User: Which surface does this antibody Fv cover on its target, a thioredoxin family protein from Deinococcus?

Target: MPVTRLEICTEHLSIEVREALLDAVWNALRISPGMVTADGNVELALAQCDPDIRPEDAPLVRVDGQEFRNVTPERLVTLMKRWSR

Starting Fv: VH: EVQLVQSGAEVKKPGASVKVSCKASGYTFTGYSIHWVRQAPGQGLEWIGGIYPIAGFTKYRQKFQGRVTMTADTSTSTVYMELSSLRSEDTAVYYCARMGKRFDIRSPSNAFDVWGQGTLVTVSS VL: DVQVTQSPSSLSASVGDRVTITCRSSQSLKPPYYGDFLSWYLHKPGKAPQLLIYEASKRASGVPDRFSGSGSGTDFTLTISSLQPEDFATYYCMQIYSGPDTFGQGTKVEIK

Reply: The modelled site spans helices and adjoining loops, mixing hydrophobic side chains with charged and polar ones, though the starting Fv cannot be placed on it reliably. All structures and binding effects here are computed, and none has been tested experimentally. Numbering runs sequentially along each chain; binder residues carry VH or VL, and unprefixed residues belong to the target.

User: What does VH Tyr52→Gln do?

Reply: This mutant is predicted to bind more weakly than the start, which remains the running best. It trades an aromatic ring in CDR-H2 for a flexible amide, but neither design docks convincingly, so contacts cannot explain the loss.

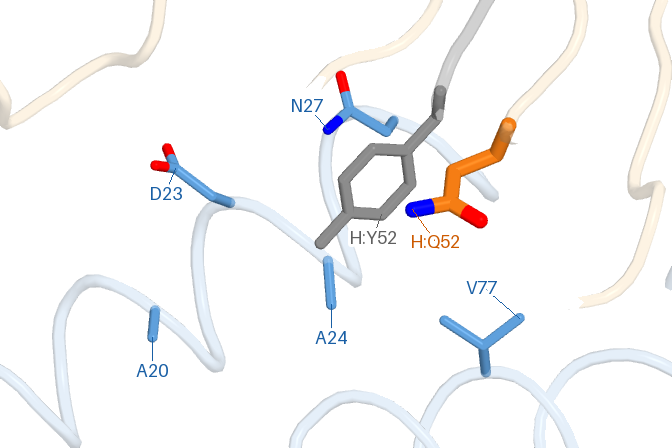
VH Tyr52→Gln, with the old side chain gray, the new one orange, and target residues including Ala24, Asn27 and Val77 blue. Only one of the repeated predictions is pictured each time, with dashes for its possible hydrogen bonds; the discussion ignores those that don't recur across predictions.

User: And VL Asp101→Val?

Reply: The modelled interface deteriorates, so aspartate stays. Valine removes a negative charge from CDR-L3, but with both poses uncertain, no particular interaction can be blamed.

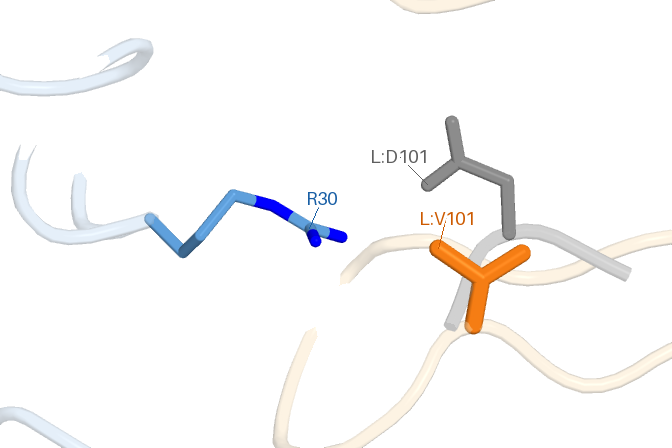
VL Asp101→Val beside target Arg30.

User: How does VL Gly99→Tyr fare?

Reply: It is predicted to bind far more tightly and becomes the running best. The Fv now has a credible pose, in which this CDR-L3 tyrosine rests against Leu29 and Arg30 and hydrogen-bonds to Arg30 and the Asn27 backbone. Glycine has no side chain to offer, so the ring and hydroxyl plausibly supply an anchor where the target helix gives way to a loop.

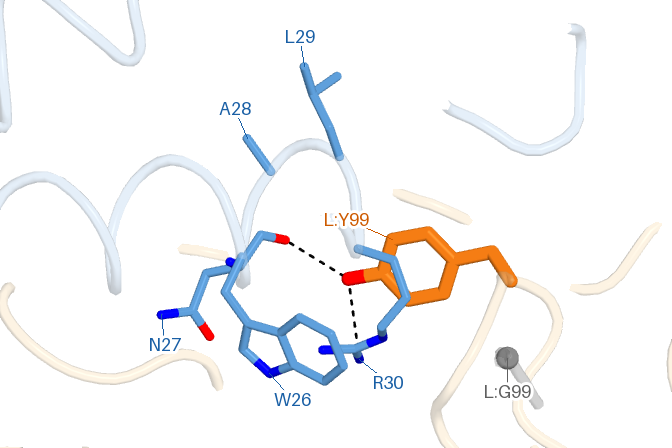
VL Gly99→Tyr with target Trp26 through Arg30.

User: With that carried forward, what about VH Ile54→Tyr?

Reply: Predicted binding weakens, and isoleucine is kept. Both side chains reach from CDR-H2 to Pro73, Glu74 and Val77, and tyrosine adds a hydrogen bond to Glu74. These contacts do not explain the decline, though the rigid ring may fit awkwardly against the helix.

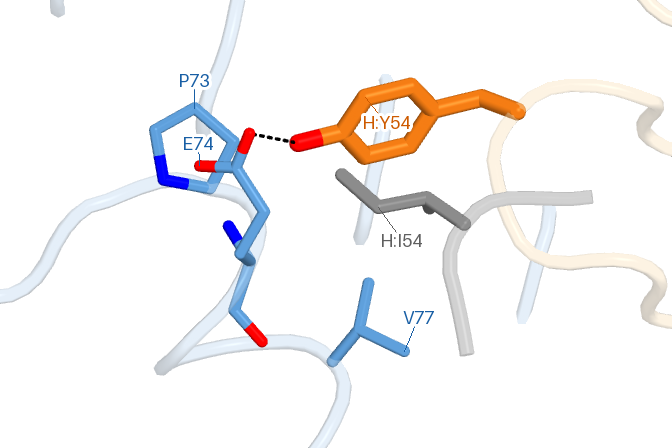
VH Ile54→Tyr near target Pro73, Glu74 and Val77.

User: What happens with VH Tyr52→Asp?

Reply: The interface deteriorates in the model, leaving the running best unchanged. Tyrosine lies against Ala24, Asn27 and Val77, whereas aspartate only grazes the latter two. Packing also disappears between VH Ser33 and Asn27, and between VL Tyr99 and Leu29. A short carboxylate is probably a poor substitute for a ring on this partly nonpolar patch.

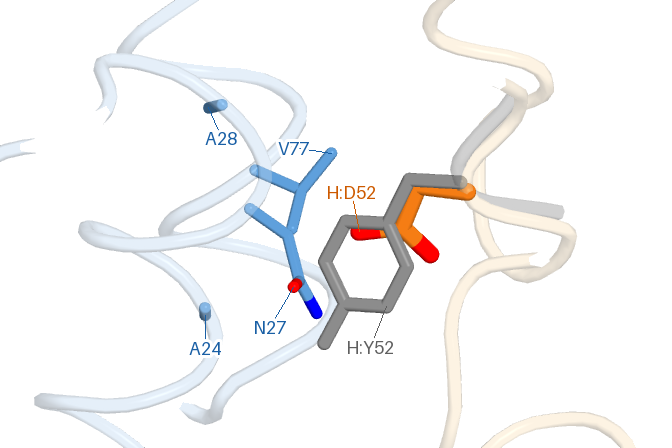
VH Tyr52→Asp with target Ala24, Asn27, Ala28 and Val77.

User: And VH Arg102→Tyr?

Reply: Predicted binding is about the same, so arginine remains. This CDR-H3 position gives up salt bridges to Glu19 and Asp23 for packing against Trp26 and Ser32 and a hydrogen bond from its backbone to Asp23. The VL Ile96 backbone also gains a hydrogen bond to Arg30. The new contacts may roughly repay the lost charge pairing.

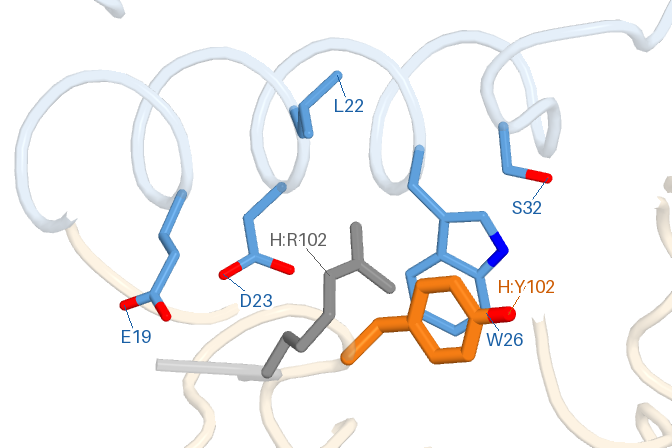
VH Arg102→Tyr among target Glu19, Asp23, Trp26 and Ser32.

User: What follows from VH Ser33→Gln?

Reply: The mutant is predicted to bind far more weakly and is set aside. Either CDR-H1 residue touches and hydrogen-bonds to Asn27. Elsewhere, VH Asn110 loses its packing with Trp26 and VL Tyr99 with Leu29, although the VL Ile96 backbone gains a bond to Arg30. The longer glutamine may crowd a tight space and shift neighboring loops.

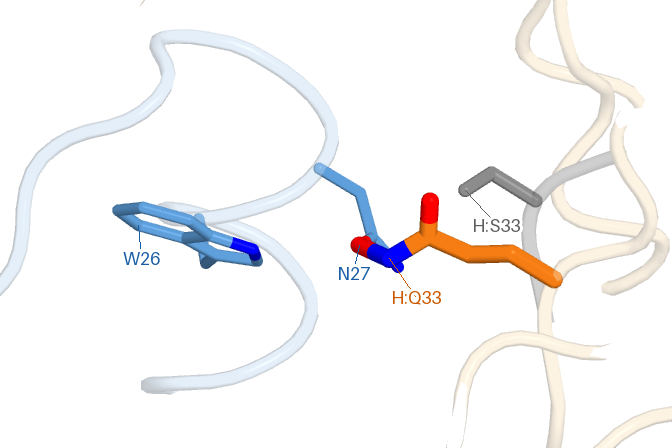
VH Ser33→Gln beside target Trp26 and Asn27.

User: How about VH Phe57→Met?

Reply: The modelled interface is about as good as before, and the mutation is not adopted. Phenylalanine in CDR-H2 contacts Ala28, Val77, Lys81 and Ser84. Methionine keeps only the first two, and VH Ala55 loses its packing with Val77. The ring's wider reach therefore seems dispensable.

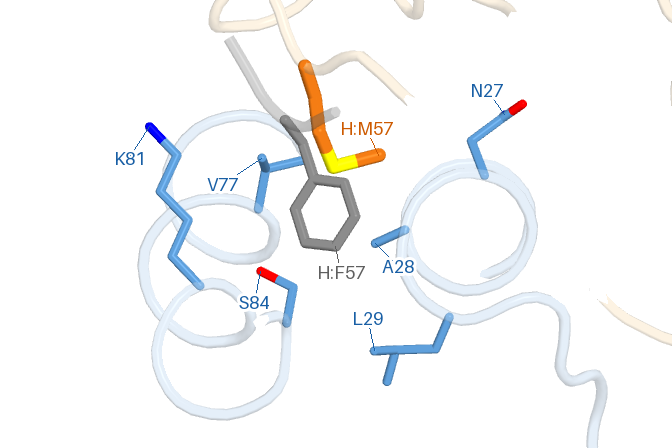
VH Phe57→Met with target Ala28, Val77, Lys81 and Ser84.

User: And VH Gly56→Glu?

Reply: Expected binding hardly moves, so glycine stays. Both residues merely brush Lys81 from CDR-H2. Opposite charges need suitable geometry to pair, and no salt bridge appears here.

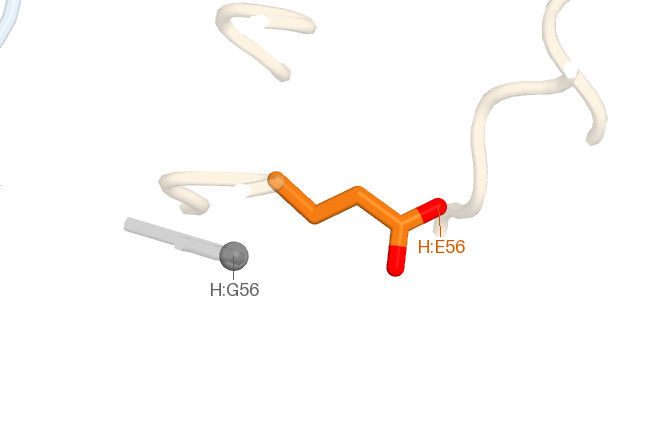
VH Gly56→Glu, with no target residue near enough to show.

User: What does VL Asp101→Trp do?

Reply: The modelled interface deteriorates sharply, and the running best stands. Aspartate forms a salt bridge with Arg30, while the tryptophan mutant has no dependable pose. Since valine also fared worse here, the negative charge probably matters, and tryptophan's bulk may add to the cost.

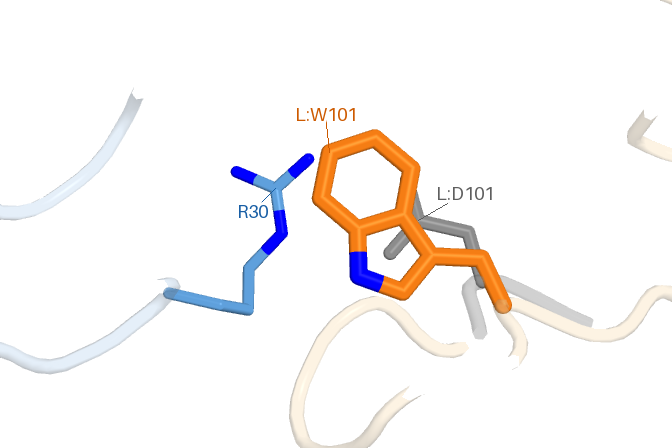
VL Asp101→Trp laid onto the earlier design's pose, beside target Arg30.

User: What about VH Ile54→Lys?

Reply: It is predicted to bind about equally well, and isoleucine is retained. Lysine still lies against Pro73 and Glu74 but loses Val77, and forms no salt bridge with the glutamate. Its flexible hydrocarbon stem may stand in for isoleucine more easily than a tyrosine ring can.

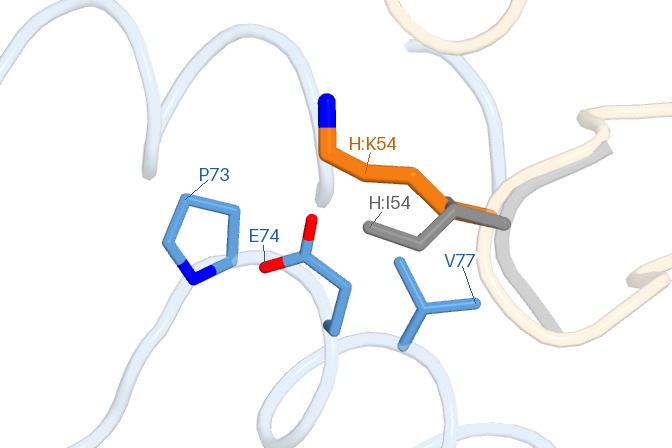
VH Ile54→Lys near target Pro73, Glu74 and Val77.

User: And VL Tyr99→Asn?

Reply: Weaker binding is predicted, so tyrosine stays. Asparagine keeps a hydrogen bond to Arg30 but loses the Asn27 backbone bond and the packing against Leu29 and Arg30. VH Ser33, VH Ile54 and VH Ala55 lose packing too. New backbone hydrogen bonds, from VH Gly31 to Asn27 and VL Ile96 to Arg30, apparently cannot replace tyrosine's reach and surface.

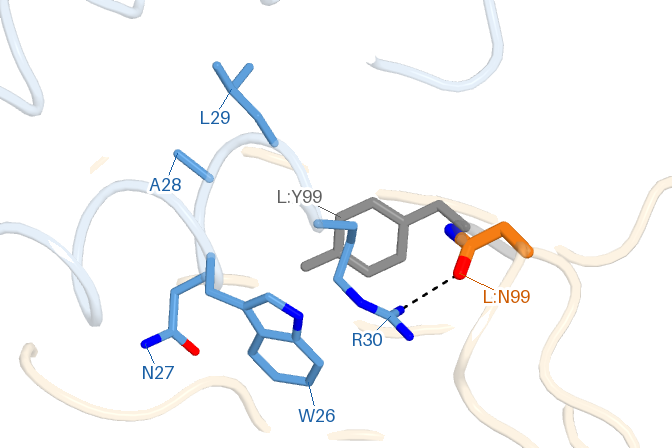
VL Tyr99→Asn with target Trp26 through Arg30.

User: How does VH Phe57→Leu fare?

Reply: The modelled interface improves, making this the running best. Leucine keeps Ala28 and Val77, gives up Lys81 and Ser84, and picks up Asn27. VH Lys59 now meets Ala28 and hydrogen-bonds to its backbone, while VH Lys101 gains a salt bridge with Asp23. Packing of VH Ser33 with Asn27 and VL Tyr99 with Leu29 is lost. Methionine brought no such benefit, so leucine's compact, branched shape may be what lets the loops settle better.

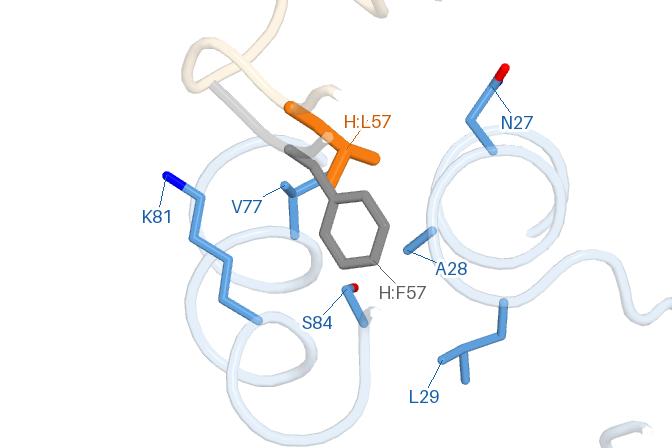
VH Phe57→Leu among target Asn27, Ala28, Val77, Lys81 and Ser84.

User: On that background, what about VH Tyr52→Arg?

Reply: This mutant is predicted to bind much more weakly and is dropped. Tyrosine covers Ala24, Asn27 and Val77, but with arginine the Fv can no longer be placed reliably. Together with glutamine and aspartate, this suggests that the patch prefers an aromatic ring to an amide or either charge.

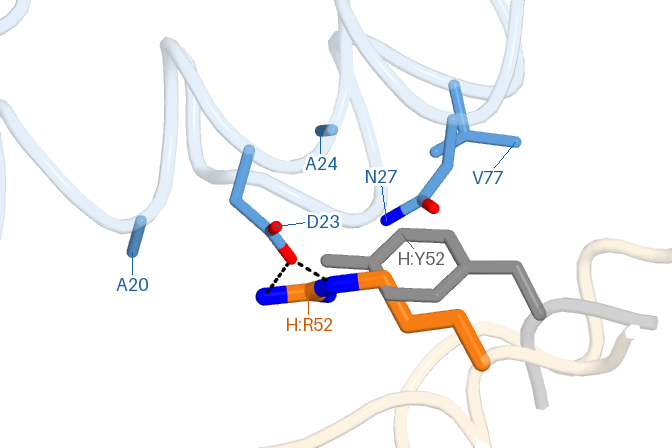
VH Tyr52→Arg with target Asp23, Ala24, Asn27 and Val77.

User: And VH Lys59→Leu?

Reply: The computed interface deteriorates, so lysine is kept. Its packing and hydrogen bond with Ala28 vanish, and leucine finds no lasting contact of its own. VH Leu57 also loses Asn27, although VL Tyr99 regains Leu29. The likely cause is that leucine lacks both the length and the amino group to reach a backbone carbonyl from this CDR-H2 position.

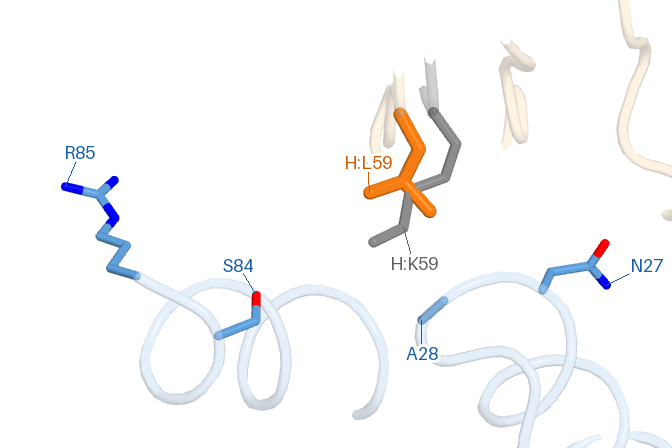
VH Lys59→Leu near target Asn27, Ala28, Ser84 and Arg85.

User: Which design ranks highest overall?

Reply: The one carrying VL Gly99→Tyr and VH Phe57→Leu. It is predicted to bind far more tightly than the start, with moderate confidence in its modelled interface.

Its sequence: VH: EVQLVQSGAEVKKPGASVKVSCKASGYTFTGYSIHWVRQAPGQGLEWIGGIYPIAGLTKYRQKFQGRVTMTADTSTSTVYMELSSLRSEDTAVYYCARMGKRFDIRSPSNAFDVWGQGTLVTVSS VL: DVQVTQSPSSLSASVGDRVTITCRSSQSLKPPYYGDFLSWYLHKPGKAPQLLIYEASKRASGVPDRFSGSGSGTDFTLTISSLQPEDFATYYCMQIYSYPDTFGQGTKVEIK

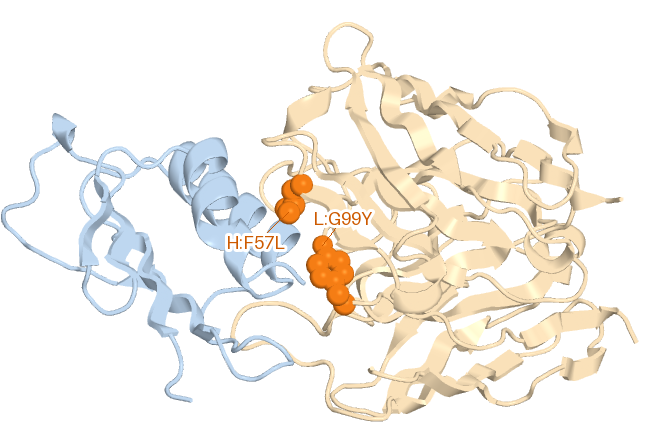
The whole complex, with the target pale blue, the binder pale orange, and the VL Tyr99 and VH Leu57 side chains as orange spheres.

User: What does this target want from a binder?

Reply: The predictions favor a firm hold on the stretch from Asn27 to Arg30: tyrosine at VL 99 for packing and hydrogen bonds, aspartate at VL 101 to pair with Arg30, a small serine at VH 33 beside Asn27, and lysine at VH 59 to reach the Ala28 backbone. On the patch formed by Ala24, Ala28 and Val77, they favor aromatic VH Tyr52 and compact, hydrophobic VH Leu57.

Around that core, VH Lys101 and VH Arg102 pair with Asp23 and Glu19, respectively, while VL Phe37, VL Ile96 and VL Tyr97 cover Trp26 and Met35. Of these positions, only VH 102 is varied, and it tolerates tyrosine. Lysine at VH 54 and glutamate at VH 56 are tolerated too.

The models argue against an amide or charge at VH 52, a longer side chain at VH 33, tyrosine at VH 54, a small residue at VL 99, and hydrophobic replacements for VL Asp101 or VH Lys59.